A lone tryptophan, set in a loop near two helical tyrosines and several acidic residues, was the most distinctive residue of the site on this target, an acetyltransferase from the Terrabacteria group. The binder was a 120-residue nanobody. Every structure and binding verdict here came from computation, with no experimental measurement behind it.

Target sequence: MDFNHITIEYISDINSEQLQNIERSDVSESFVDSLDSINAYTNYGLEHHLKGHTYLIKYQNVLAGVLLIGEGISWETDPLELKDVPFYRLMDFIIIQKYRNVGLGSFVIEKVISNMYEEFGVRPIVLGVHKDNIGAEKFYYKHGFVKTNYMDDDDYYFIRWT

Starting nanobody: QGQLVESGGGLVQPGGSLRLSCADAGDISNVLYNAWYRQAPGKERELVARITMGGIGVYADFVKGRFTISRDNAKSTLYLQMNSLKPEDTAMYYCARREFTDDMSEKTYWGQGTRVTVSA

Residues were numbered sequentially along each chain, without an antibody numbering scheme. Each variant carried mutations in the nanobody and was compared with the parent sequence, the best design up to that point.

## Variant 1: F100Y

F100, in CDR3, had no assignable partners because the starting nanobody lacked a reliable pose. Adding a hydroxyl with F100Y was flagged as a predicted affinity loss. The variant's placement was also uncertain, leaving the cause unknown.

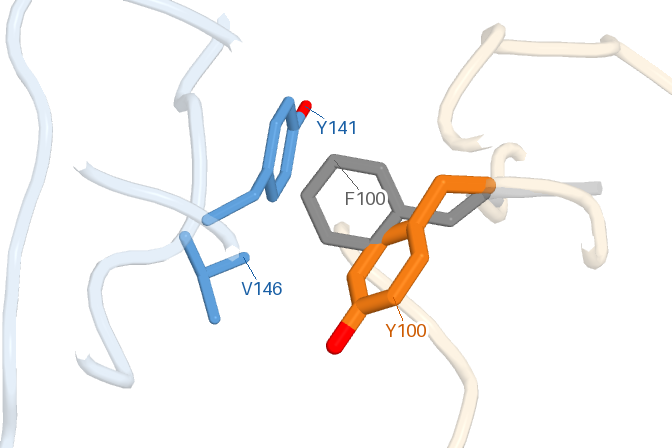
F100Y near target Y141 and V146, with the parent laid onto the variant's pose, the old side chain gray, the new one orange and target residues blue. The close-ups each come from a single predicted structure, whose polar contacts are dashed; the text counts only contacts that most of the models share.

## Variant 2: M104Y

M104Y replaced a flexible CDR3 methionine, its contacts unknown, with an aromatic ring. The prediction called it a loser for binding. No dependable pose emerged to explain why.

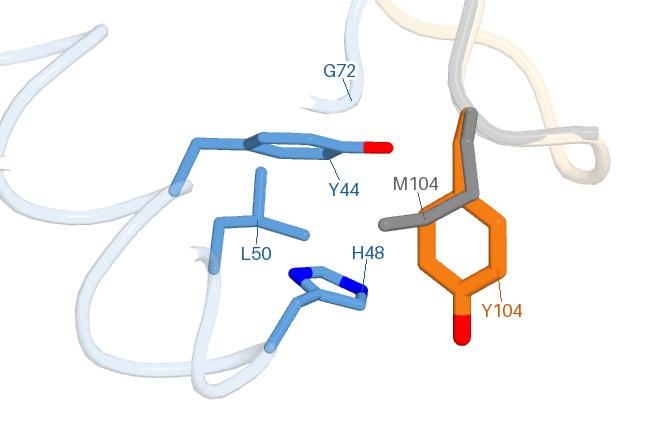
M104Y beside target Y44, H48 and L50.

## Variant 3: F100I

F100I exchanged the CDR3 ring for a branched aliphatic side chain. The variant gave a predicted affinity loss. Its pose was unresolved, but hydrophobicity alone was perhaps insufficient here.

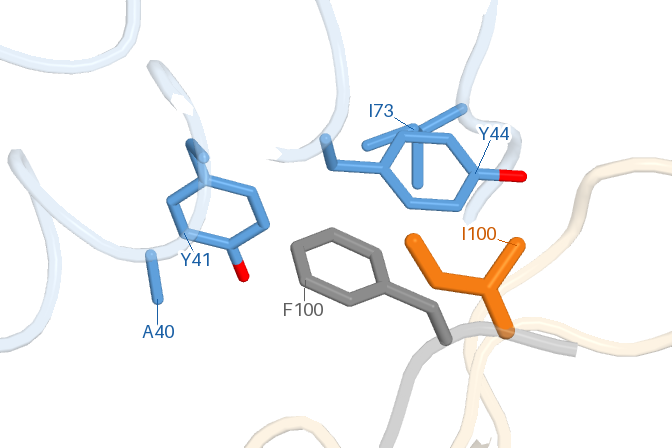
F100I among target A40, Y41, Y44 and I73.

## Variant 4: E106S

E106S shortened and neutralized a CDR3 glutamate whose partners were undefined. The calculation flagged a possible loss of affinity, with no trustworthy contacts to interpret.

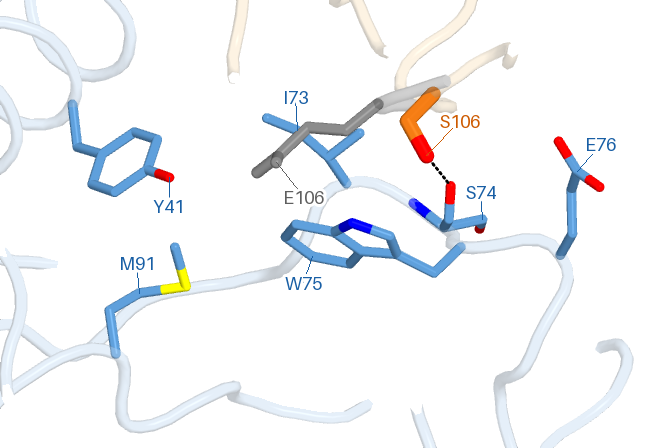
E106S near target Y41, S74, W75 and E76.

## Variant 5: S105T

S105T added a methyl group to the neighboring CDR3 serine. It was called roughly neutral for predicted binding and was not kept. The pose remained uncertain.

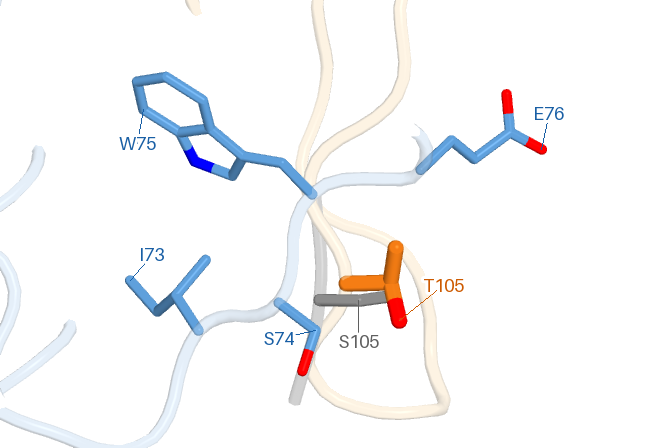
S105T alongside target I73, S74, W75 and E76.

## Variant 6: R50Q

R50Q removed a positive charge from CDR2. Predicted affinity fell. A cation might suit this acidic site, although neither pose was firm enough to identify a partner.

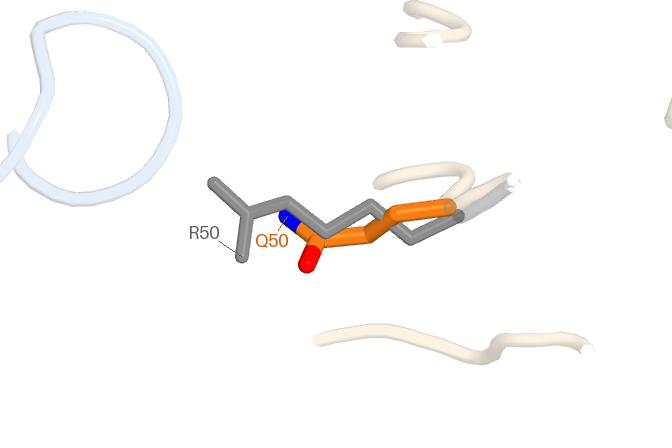
R50Q with the parent laid onto the variant's pose and no target residue close enough to draw.

## Variant 7: F100Y and M104G

F100Y was paired with M104G, which removed a CDR3 side chain altogether. The pair drew a flag for weaker predicted binding. F100Y had already lost alone, and the uncertain structure left glycine's share unclear.

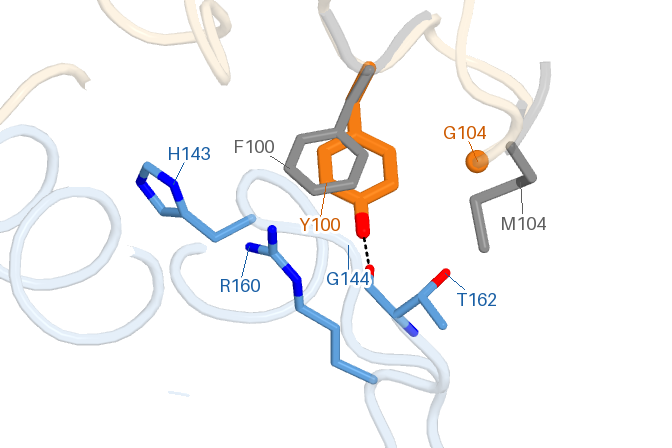
F100Y and M104G near target H143, R160 and T162, with the parent laid onto the variant's pose.

## Variant 8: F100N

F100N put a small polar amide in place of the phenyl ring. It was judged a loser for modelled binding. Loss of nonpolar surface was a plausible cause, without a credible pose to confirm it.

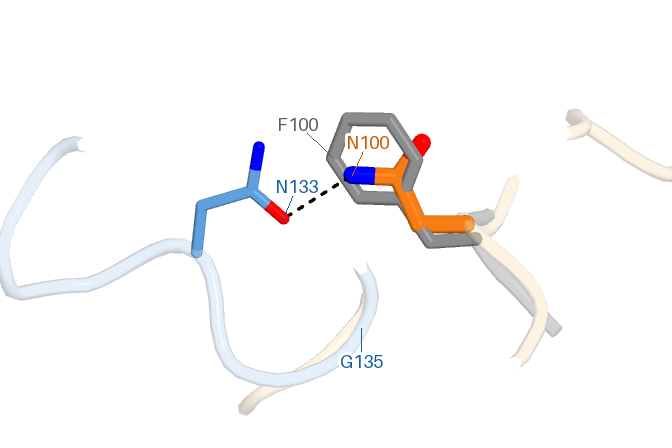
F100N near target N133 and G135, with the parent laid onto the variant's pose.

## Variant 9: V58K

V58K replaced a CDR2 valine, its contacts undetermined, with a long cationic side chain. The result was a predicted affinity loss, which the unsettled pose could not explain. The starting nanobody remained the parent sequence.

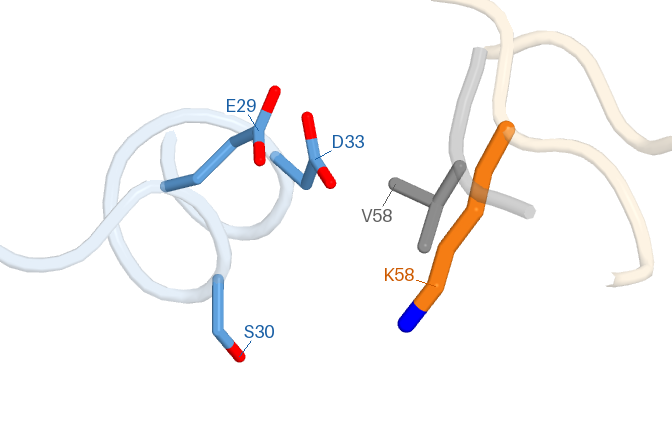
V58K beside target E29, S30 and D33.

## Variant 10: G57D and M104L

G57D added an acid to CDR2, and M104L put a branched side chain in CDR3; neither old residue had established contacts. The pair was flagged as a predicted affinity gain, and both mutations entered the parent sequence.

The complex now had an interpretable pose. L104 rested against target Y44 and H48 and formed a backbone-to-backbone hydrogen bond with target S74, while D57 made no consistent contact. Leucine probably fitted these rings better than flexible methionine or bulky tyrosine, but neither mutation was tested alone, so the credit belonged to the pair.

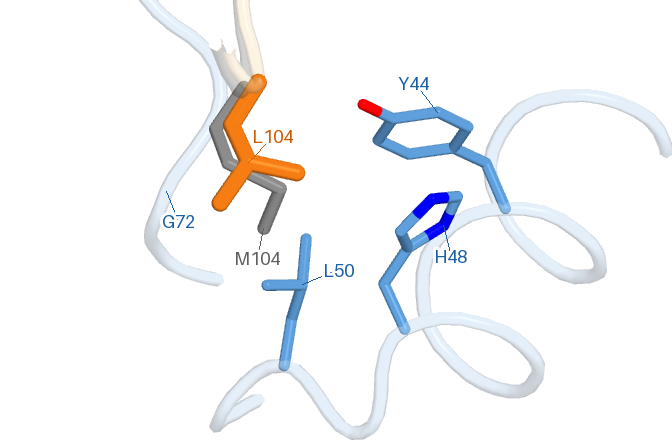
M104L beside target Y44, H48 and L50.

## Variant 11: V58R

In the new parent sequence, V58 lay against target E29. The prediction made V58R a winner for binding by a large margin, and it was carried forward.

R58 packed against target D33 and formed a salt bridge with it. Nanobody I56 shifted from target S34 to D33, and the backbone of nanobody T108 gained a hydrogen bond to target E76. Charge alone was an incomplete explanation, since lysine had lost here. Arginine's broader hydrogen-bonding group may have mattered, although lysine was tested in a different parent sequence.

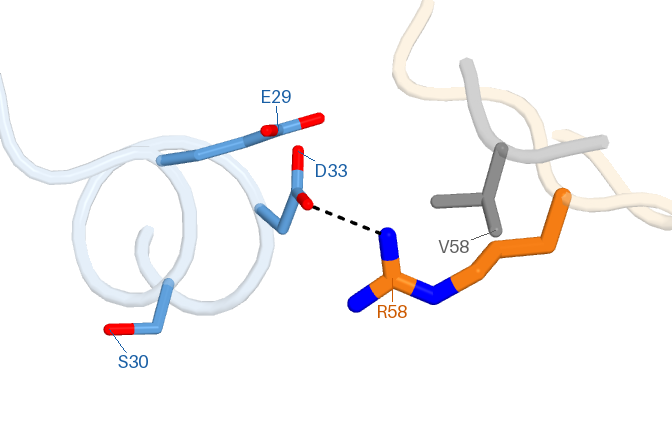
V58R beside target E29, S30 and D33.

## Variant 12: L32F and D102P

L32F enlarged a CDR1 leucine that touched target Y41, while D102P replaced a CDR3 aspartate that only grazed target H48. The variant gave a large predicted affinity loss and could no longer be placed reliably. Crowding by phenylalanine or backbone restriction by proline could have been responsible.

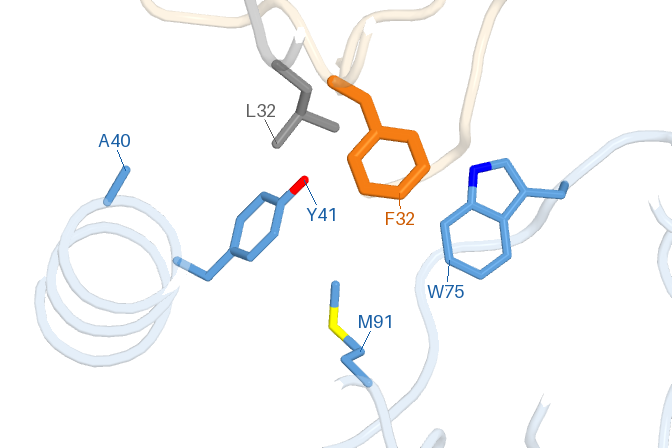
L32F near target A40, Y41, W75 and M91.

## Variant 13: E106L

E106L replaced a glutamate that packed against and hydrogen-bonded to target Y41 and W75, its backbone pairing with that of target S74. The calculation flagged a possible affinity gain, and the mutation joined the parent sequence.

L106 kept the backbone bond and the packing against target W75 but gave up the other contacts. Leucine probably covered the tryptophan without the cost of partly burying a charge. Serine, which had lost in the starting background, may have been too small to do so.

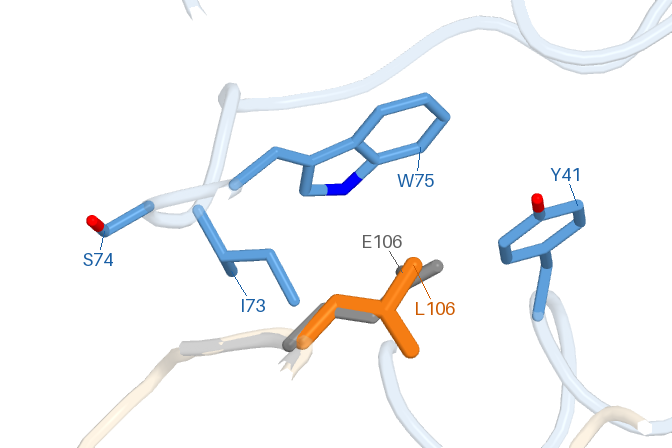
E106L among target Y41, I73, S74 and W75.

## Variant 14: Y59T and F100Y

Y59T altered a CDR2 residue with no lasting target contact, while F100Y altered a ring nestled among target A40, Y41, Y44 and I73. The combination was called a heavy loser for predicted binding.

Y100 retained only target Y44 and I73, and T59 brushed target E29 and S30. Nanobody T101 and L104 lost backbone hydrogen bonds to target Y44 and S74, respectively, and nanobody K107 left target E76. Nanobody D57 gained hydrogen bonds to target S34 but approached the like-charged D33. The added hydroxyl may have displaced CDR3, consistent with F100Y losing alone, though Y59T could have contributed.

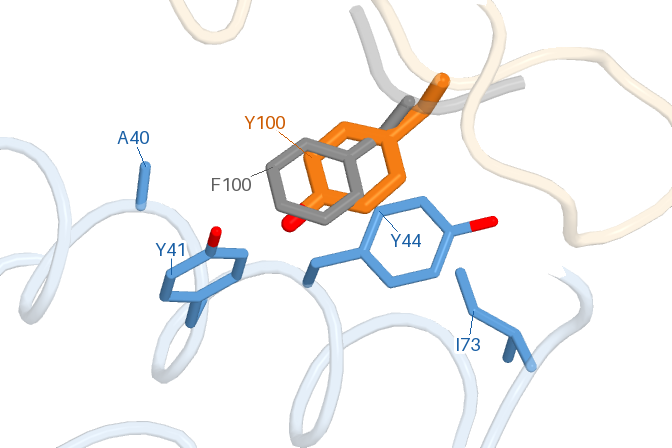
F100Y among target A40, Y41, Y44 and I73.

## Variant 15: R98S and F100W

R98S removed a CDR3 arginine that formed a salt bridge with target D152, and F100W enlarged the ring lying against target A40, Y41, Y44 and I73. Predicted affinity fell sharply, and the pose became unreliable. The lost charge pair, the extra bulk or both could have been the cause.

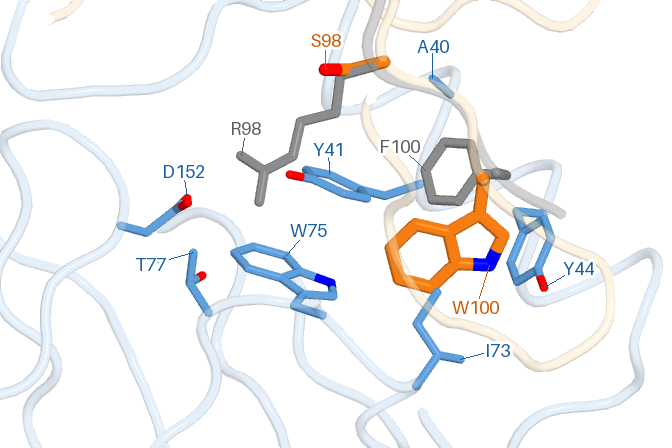
R98S and F100W laid onto the parent's pose, near target Y41, Y44, I73 and D152.

## Variant 16: L104Y

L104 contacted target Y44, H48, L50 and I73, with backbone hydrogen bonds to Y44 and S74. L104Y was flagged for a large predicted affinity loss. No convincing pose remained, but tyrosine had also lost to methionine here, suggesting that its rigid ring did not fit.

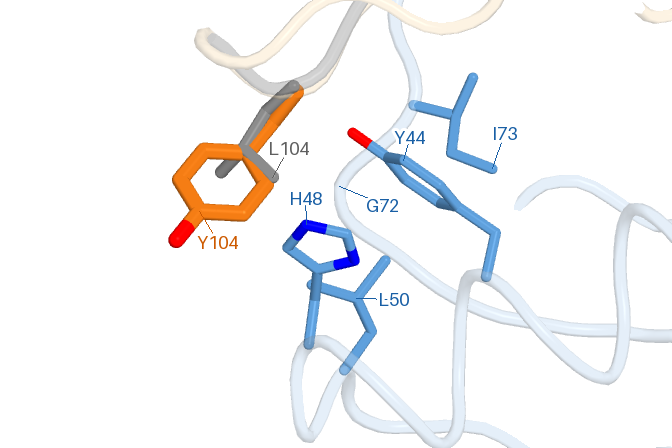
L104Y among target Y44, H48, L50 and I73.

## Variant 17: G55D and F100V

G55D replaced a CDR2 glycine that lightly touched target D36, and F100V shrank the residue contacting target A40, Y41, Y44 and I73. The prediction called the pair a loser for binding by a wide margin. With the pose undefined, repulsion between aspartates and lost ring packing were both plausible reasons.

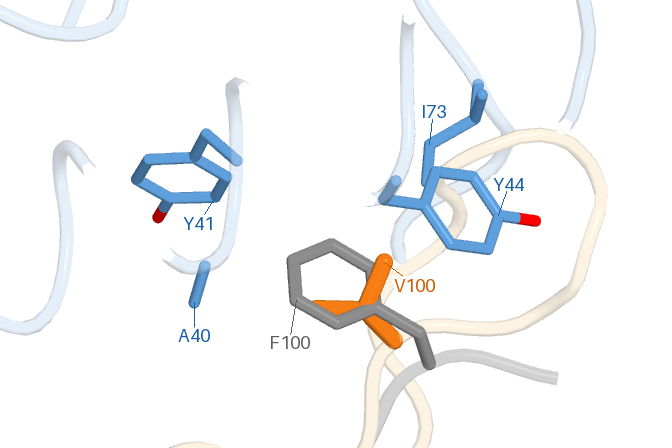
F100V laid onto the parent's pose, among target A40, Y41, Y44 and I73.

## The final design

The best design was variant 13, carrying G57D, V58R, M104L and E106L. Its predicted binding was far better than that of the start, and its interface was modelled with confidence.

Final sequence: QGQLVESGGGLVQPGGSLRLSCADAGDISNVLYNAWYRQAPGKERELVARITMGGIDRYADFVKGRFTISRDNAKSTLYLQMNSLKPEDTAMYYCARREFTDDLSLKTYWGQGTRVTVSA

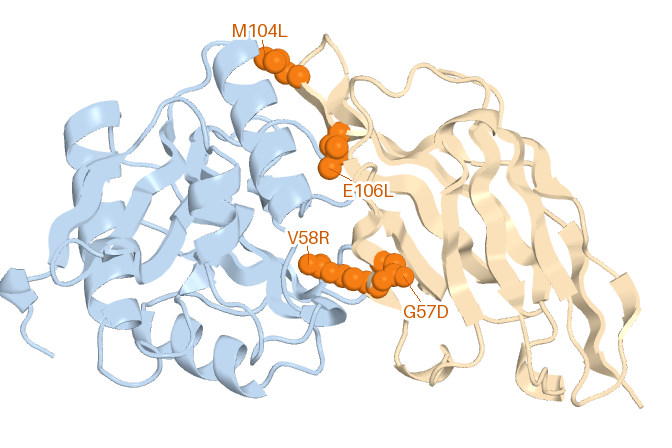
The whole final complex, with the target pale blue, the nanobody pale orange and side chains differing from the start as orange spheres.

The predictions favored a hydrophobic CDR3: phenylalanine at 100 against target A40, Y41, Y44 and I73, leucine at 104 against target Y44, H48, L50 and I73, and leucine at 106 on target W75. Hydrogen bonds from the CDR3 backbone to target Y44, S74 and E76 accompanied this packing, and nanobody L32 lay against target S37 and Y41.

Around that core, the target's acids took cationic or polar partners. Nanobody R50 and R98 formed salt bridges with target D33 and D152, while nanobody T52 and Y37 hydrogen-bonded to target D36 and D153. Arginine was favored at 58, although in the final model it bonded to the backbone of target E29, near the like-charged R24, so its benefit could not be tied to one salt bridge.

The predictions disfavored every tested replacement of F100, along with tyrosine at 104 and, in the starting background, glutamine at 50, lysine at 58 and serine at 106. L32F, G55D, Y59T, R98S, D102P and M104G lost only in pairs, so their individual costs remained unknown. Overall, the models preferred closely fitting nonpolar side chains on the target's aromatic patch and arginines toward its acidic rim.